The target, a chromo domain-containing protein from Gamasina: MVSAEEKKDELRSDGEKKEKKARGFERGLEAEKILGATDAAGELMFLMKWKDSSDADVVPAKVANVKCPQVVIKYYEERLVWDSSTCGKDKK

The starting nanobody: QVQLQESGGGLVQAGGSLRLSCTTSGLTFRIAFMSWFRQAPGEEREFVGAIELRRGRTDYADSVKGRFTISRDNAKNTFYLQMNSLKTEDTAVYYCAALVYDPGYSKEFYYYWGQGTQVTVSS

Backbone model:
Amino acid sequence: MVSAEEKKDELRSDGEKKEKKARGFERGLEAEKILGATDAAGELMFLMKWKDSSDADVVPAKVANVKCPQVVIKYYEERLVWDSSTCGKDKK
Amino acid sequence: QVQLQESGGGLVQAGGSLRLSCTTSGLTFRIAFMSWFRQAPGEEREFVGAIELRRGRTDYADSVKGRFTISRDNAKNTFYLQMNSLKTEDTAVYYCAALVYDPGYSKEFYYYWGQGTQVTVSS
């Protein structure tokens, strides 16, 4: 936002800095990594970073699970918290 | 509907610390994520970290993990990026970005971006 007051009013009238982007996978871009997760919409959603794009948007987890499962798996792996006392103790 | 203003940028020596602020106004109760991004000259914008506002969970890029911390002051409608152990490669314009969920007719997420604040790390 440059010289904010007047530009801000113009941007608010037709396209303030809120960017209504093409939704997630509809852009045809390849998923790069998940930056976070939210349930604000009543279902699990991922904040997805796309290859060759400077921006990220949210996609439903159930869609990402199907369309980019390795990206989802890597996200969960990176957030896995080990119980240091056992490996597989609570299997049942 | 959400307006963001970053502040706190400046020149700092490598190894030093700096705290950026992102002050929010408008319909701030609808923010789902507050994120920080950065962009160095000639580079793509890079994700730095985000805080998810319902649970307070934070996530960081590997390049800053352990050095940068996002926090929130609800009374001031302000989010902070505490940057420690700064390196020259952290030099960039830093942006806060709010991802807002509209539960009404559209049921979509929208981004609002700040204008950015310059951080320069000298050796």

The site centred on a target strand running through Leu35, Gly36, Ala37 and Thr38, with Leu47 and Val58 nearby and a loop carrying Asp39, Ala40 and Ala41. The binder's Phe33 lay across the strand, CDR2 reached Thr38, Asp39 and the helix residue Arg79 on the target, and CDR3 added several aromatic contacts. Numbering is sequential along each chain, with no antibody scheme. All structures and outcomes were computed rather than measured, so the rankings describe predicted binding.

Trial 1 put glutamate in place of Tyr112 in CDR3 and ranked about the same as the start, which remained the running best. The tyrosine had rested against target Glu16 and Lys18, whereas glutamate found no lasting partner. The pose shifted and picked up polar contacts elsewhere, so the ring's packing appeared dispensable or easily offset.

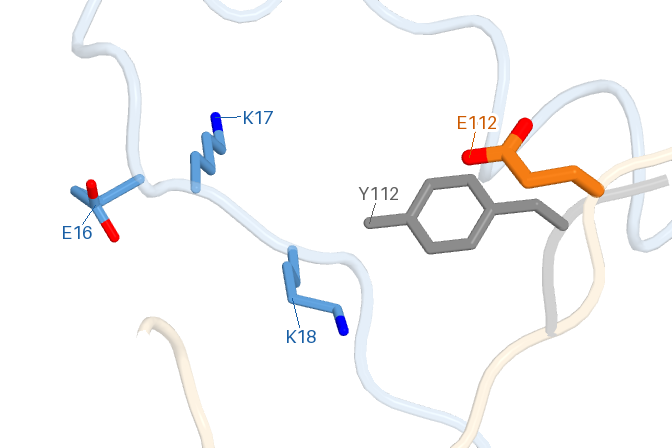
Glutamate in place of Tyr112 near target Glu16, Lys17 and Lys18, with the old side chain gray, the new one orange and target residues blue. Throughout, dashed lines are the polar contacts of just the one model drawn; the discussion ignores those that don't recur across predictions.

Trial 2, with glycine in place of both Ser35 in CDR1 and Arg54 in CDR2, ranked worse. Ser35 had only grazed target Leu47, but Arg54 had made a salt bridge to target Asp39, hydrogen-bonded to its backbone and leaned on the adjacent Ala40. Neither glycine held a contact. Losing a positive partner for the acidic loop was the likelier cause, though the mutations were not separated.

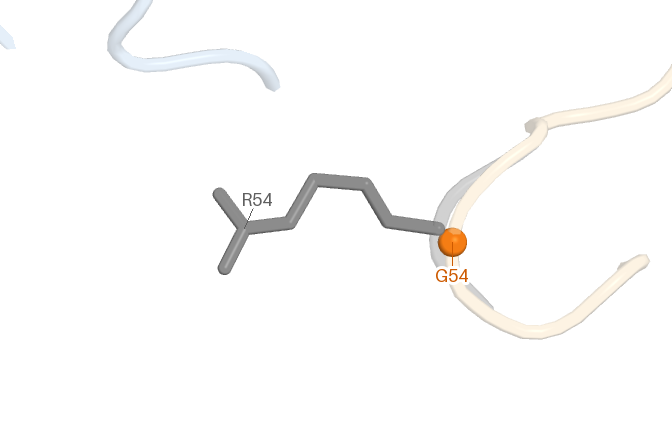
Glycine in place of Arg54, with the old binder laid onto the new pose.

Methionine in place of Tyr101 in CDR3 left the ranking essentially unchanged in trial 3. It covered target Ala40 and Ala41 just as tyrosine had, suggesting that these small methyl side chains did not need an aromatic partner.

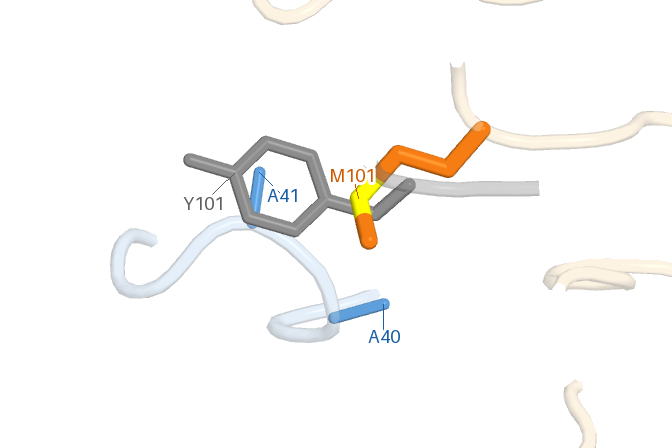
Methionine in place of Tyr101, beside target Ala40 and Ala41.

Trial 4 combined tyrosine in place of Phe33 in CDR1 with aspartate in place of Tyr110 in CDR3, and it ranked worse. Phe33 had covered target Gly36, Ala37, Thr38 and Leu47, while Tyr110 had lain against target Lys18 and Lys20. No reliable pose emerged, so the new contacts could not be read. Burying a hydroxyl on the largely nonpolar strand surface was one possible cost.

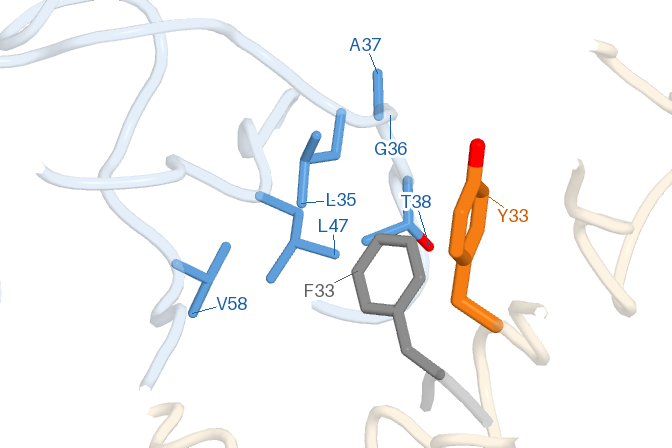
Tyrosine in place of Phe33, with target Leu35 through Thr38, Leu47 and Val58.

In trial 5, glutamine in place of Ala32 in CDR1 ranked level with the running best. Alanine had hardly reached target Thr38 and Ala40; glutamine hydrogen-bonded to the first and packed against the second. However, the pose moved and binder Glu52 lost its packing on that threonine, perhaps cancelling the gain.

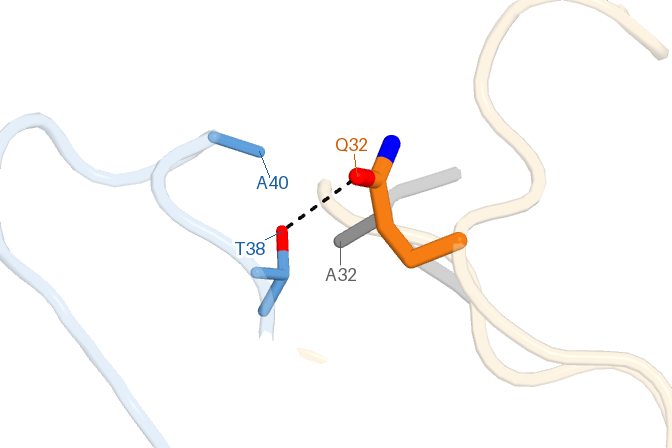
Glutamine in place of Ala32, next to target Thr38 and Ala40.

Trial 6 used threonine in place of Ala32 and tryptophan in place of Tyr101, and ranked about the same. Threonine settled against target Ala40, and the larger ring covered the same two target alanines as before. The extra bulk apparently bought little.

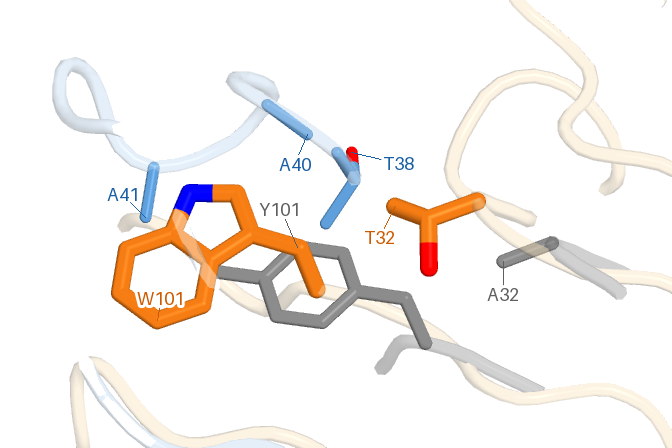
Tryptophan in place of Tyr101 and threonine in place of Ala32, with target Thr38, Ala40 and Ala41.

With tyrosine in place of Glu52 in CDR2 and arginine in place of Leu99 in CDR3, trial 7 ranked far worse. Glu52 had hydrogen-bonded to target Thr38, and Leu99 had brushed target Leu47 and Val58. The variant could not be placed with confidence. A ring might have crowded the strand, or a charge might have been costly beside two hydrophobic side chains.

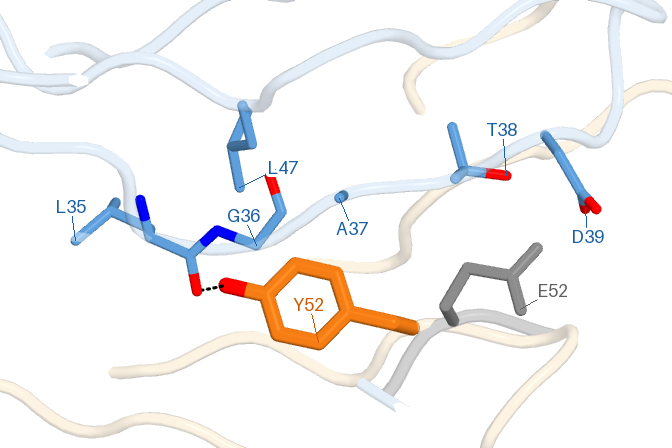
Tyrosine in place of Glu52, with target Leu35 through Asp39 and Leu47.

Trial 8 put tyrosine in place of Leu99 and histidine in place of Tyr110. It ranked better, and both mutations were carried forward. Tyr99 packed against target Leu47, which leucine had only skimmed, while His110 gave up target Lys18 and Lys20 for a faint touch on Arg23. In the shifted pose, binder Phe109 gained a backbone hydrogen bond to target Arg23, and binder Tyr111 moved its hydrogen bond from the backbone of target Ala56 to that of Val58. Fuller coverage of the hydrophobic patch was a plausible explanation, but neither mutation was tested alone.

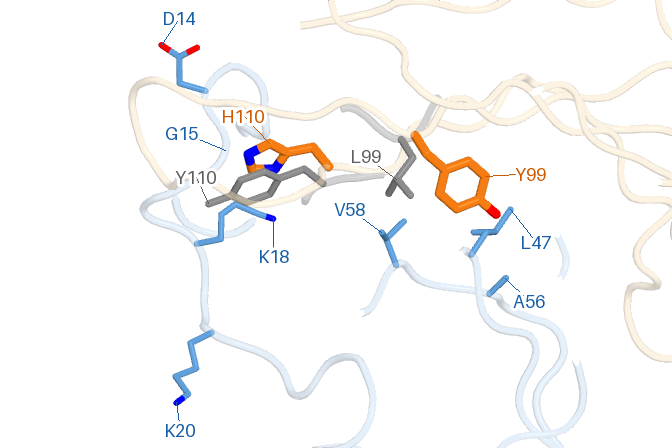
Histidine in place of Tyr110 and tyrosine in place of Leu99, with target Lys18, Lys20, Leu47 and Val58.

Phenylalanine in place of Tyr99 plus tryptophan in place of Tyr111, both in CDR3, ranked on a par with the new running best in trial 9 and was not kept. Phe99 contacted target Leu47, Asp57 and Val58. Trp111 left target Asp57 and Val58 to rest on Leu47 and hydrogen-bond to the Ala56 backbone. Binder Phe109 lost its bond to target Arg23, so gains and losses may have balanced.

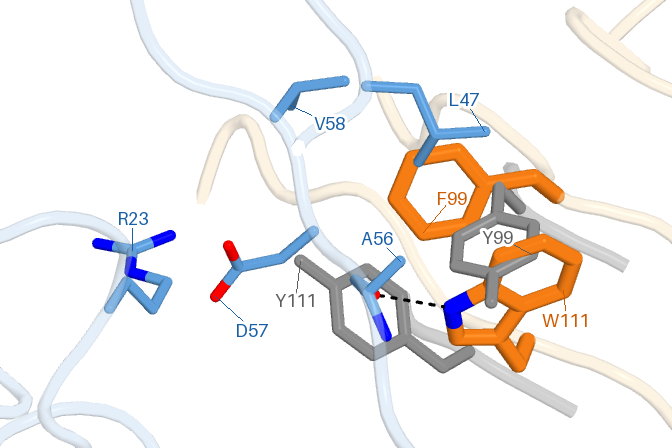
Tryptophan in place of Tyr111 and phenylalanine in place of Tyr99, with target Arg23, Leu47 and Ala56 through Val58.

Trial 10, valine in place of Ala32 with aspartate in place of Glu52, ranked worse. Valine met target Thr38, but the shorter acid lost the hydrogen bond to that residue and turned to target Gly36 and the Ala37 backbone. Binder Arg54 also lost packing on the target loop, and binder Arg55 lost a salt bridge to target Asp39. Shortening the acid may have drawn CDR2 out of position.

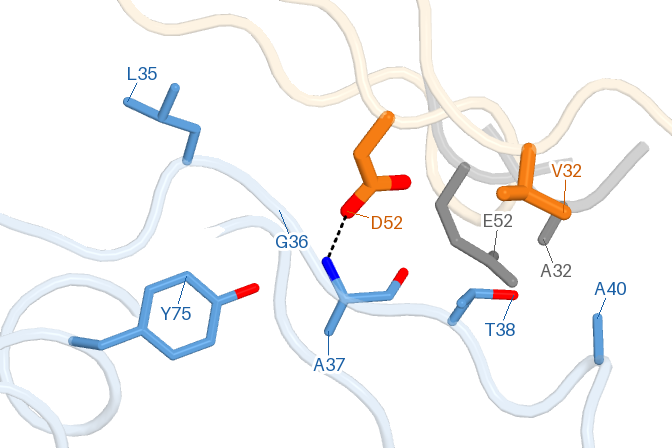
Aspartate in place of Glu52 and valine in place of Ala32, with target Leu35 through Thr38 and Ala40.

In trial 11, tyrosine in place of Phe33 and phenylalanine in place of Tyr101 together ranked worse. Tyr33 retained most of the old packing and added a hydrogen bond to the backbone of target Ala37, while Phe101 stayed on target Ala41. These local contacts did not explain the drop, although the shifted pose cost binder Phe109 its bond to target Arg23.

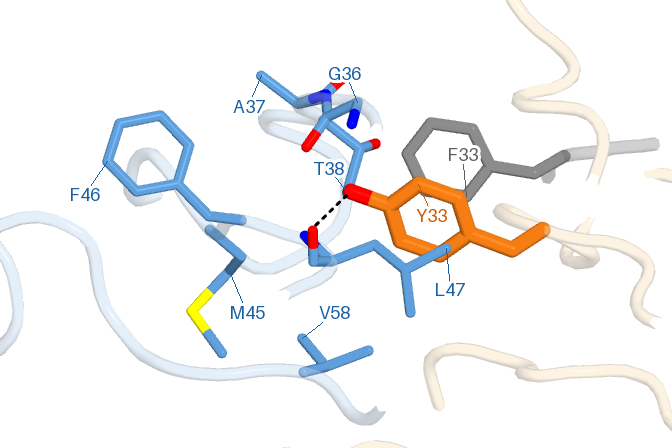
Tyrosine in place of Phe33, among target Gly36, Ala37, Thr38 and Leu47.

Arginine in place of Phe109 in CDR3 ranked worse in trial 12. The ring had spanned target Met45 and Val58; arginine kept only Met45, and the backbone bond to target Arg23 disappeared. Binder Tyr111 also came away from target Asp57 and Val58. As a single mutation, this was good evidence that the patch preferred a hydrophobic ring to a flexible, charged chain.

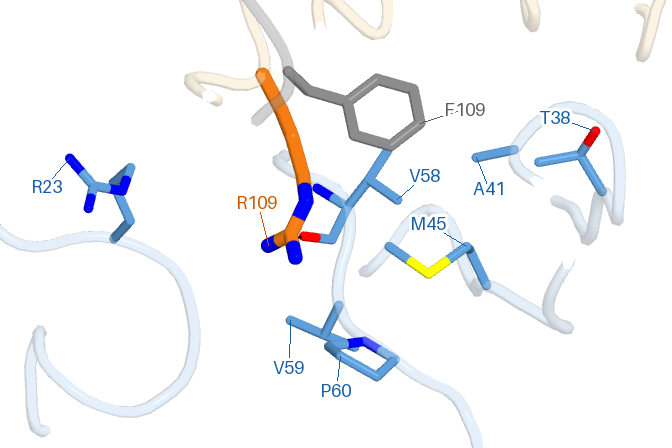
Arginine in place of Phe109, with target Arg23, Met45 and Val58.

Trial 13 introduced glutamine in place of Arg55 in CDR2 and arginine in place of Ser106 in CDR3, and ranked worse. Neutral glutamine gave up the salt bridge to target Asp39. Arg106 merely grazed target Lys18, from a position with no regular contact before. The lost charge pair seemed the likelier cause, though binder Arg54 and Phe109 also lost contacts as the pose moved.

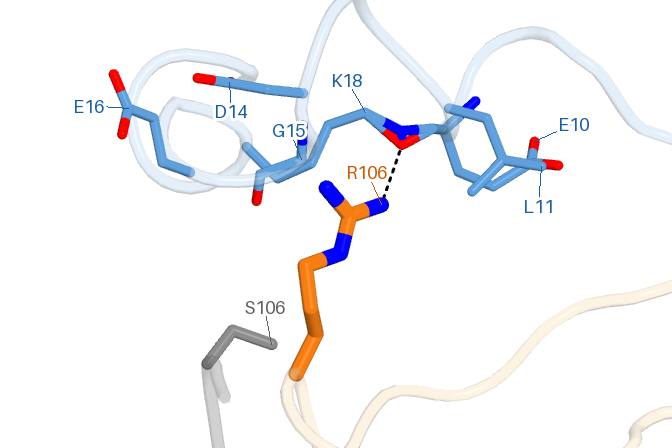
Arginine in place of Ser106, near target Asp14, Glu16 and Lys18.

Tryptophan in place of Tyr111, on its own, ranked better in trial 14 and joined the running best. The indole traded target Asp57 and Val58 for packing on Leu47 and a hydrogen bond to the Ala56 backbone, a role suited to a broad ring with an NH donor. Binder Tyr99 now lay against target Val58 and hydrogen-bonded to its backbone. Trial 9 differed only in lacking the Tyr99 hydroxyl, which suggested that the gain depended on that group.

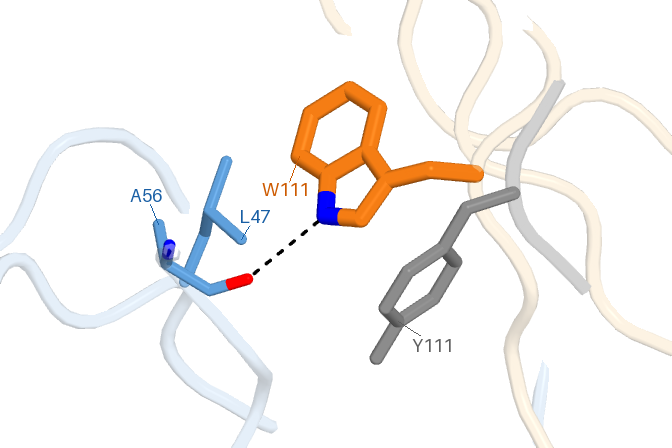
Tryptophan in place of Tyr111 by target Leu47 and Ala56, with the old binder laid onto the new pose.

Trial 15 put asparagine in place of Asp59 in CDR2 and arginine in place of Tyr101; the ranking barely moved, and neither was kept. Asn59 stayed on target Leu35 and exchanged the salt bridge with target Arg79 for a hydrogen bond to the Leu35 backbone. Arg101 let go of target Ala40 and Ala41. New contacts, including binder Glu44 with target Ser53, may have compensated.

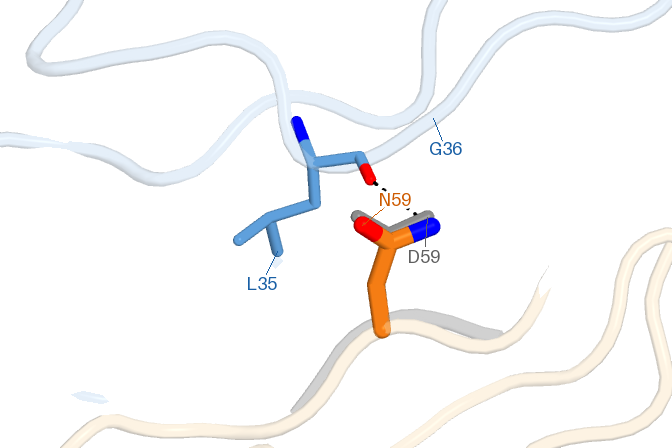
Asparagine in place of Asp59 by target Leu35 and Gly36, with the old binder laid onto the new pose.

Tyrosine in place of Phe33 with valine in place of Phe109 ranked far worse in trial 16. Tyr33 touched the same residues as phenylalanine had. Phe109, however, had covered target Thr38, Ala41, Met45 and Val58, and valine scarcely reached the last of these. That lost surface probably mattered, though a cost from Tyr33 could not be excluded.

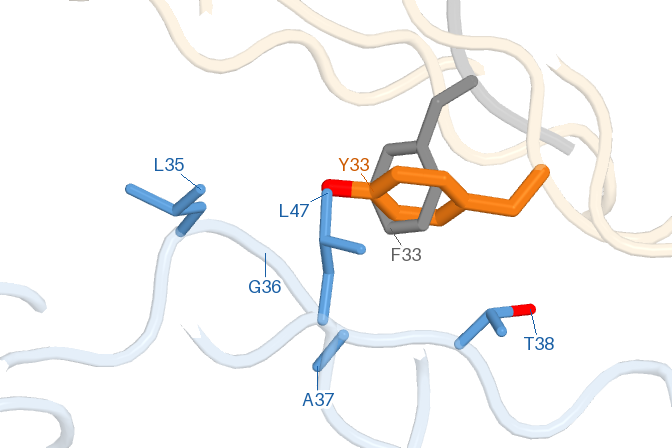
Tyrosine in place of Phe33, beside target Leu35 through Thr38 and Leu47.

Trial 17 paired valine in place of Ala32 with asparagine in place of Arg57 in CDR2. It ranked better and became the running best. Valine turned glancing contacts with target Thr38 and Ala40 into proper packing. Asn57 made no steady contact, but the mutation removed a positive charge beside target Arg79, and binder Asp59 gained packing and a hydrogen bond with target Tyr75. Either closer packing or reduced repulsion could have helped; valine had not been enough alongside Asp52 in trial 10.

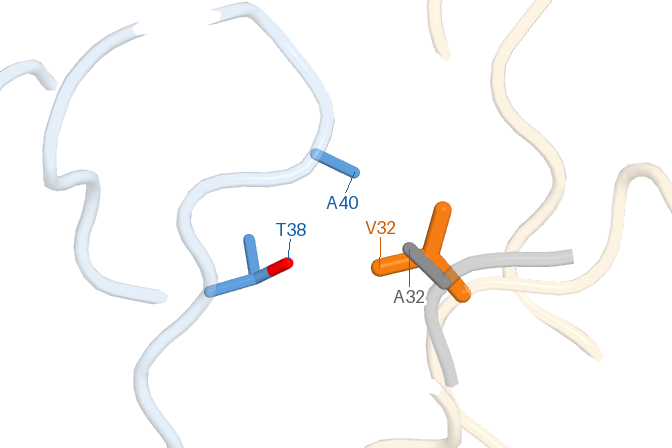
Valine in place of Ala32, next to target Thr38 and Ala40.

In trial 18, tryptophan in place of Phe33 and arginine in place of Ala50 in CDR2 ranked far worse. Phe33 had sat directly on the target strand, and Ala50 had lightly touched target Leu35. The prediction gave no trustworthy pose, so crowding by the two larger side chains remained a guess.

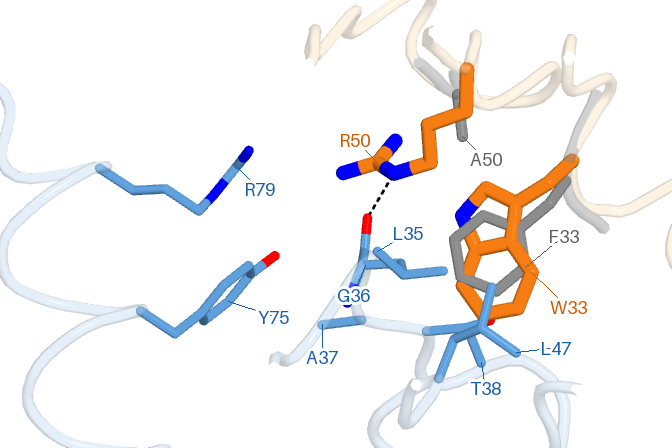
Tryptophan in place of Phe33 and arginine in place of Ala50, with target Leu35 through Thr38, Leu47, Tyr75 and Arg79.

The overall best came from trial 17 and carried Val32, Asn57, Tyr99, His110 and Trp111. It ranked far better than the start, with a confidently predicted interface.

Its sequence: QVQLQESGGGLVQAGGSLRLSCTTSGLTFRIVFMSWFRQAPGEEREFVGAIELRRGNTDYADSVKGRFTISRDNAKNTFYLQMNSLKTEDTAVYYCAAYVYDPGYSKEFHWYWGQGTQVTVSS

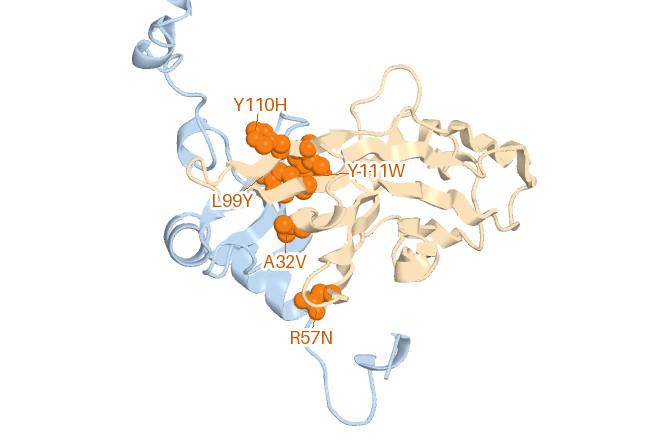
The whole final complex, with the target pale blue, the binder pale orange and side chains that differ from the start as orange spheres.

The predictions favored aromatic cover over the target's strands: binder Phe33 on Gly36 through Thr38 and Leu47, binder Phe109 on Met45 and Val58, and binder Tyr99 and Trp111 sharing Leu47 while hydrogen-bonding to the target backbone. Around that core, they favored binder Glu52 reaching target Thr38 and binder Arg54 and Arg55 pairing with target Asp39. A small hydrophobic residue at binder position 32 did well together with a neutral one at 57, while positions 101 and 112 looked tolerant.

The predictions argued against a charged or small side chain at binder position 109. Other things to avoid were seen only in paired mutations and so were less certain: enlarging Phe33, replacing Glu52, removing Arg54 or Arg55, and putting arginine at binder positions 50 or 99, beside the target's hydrophobic surface.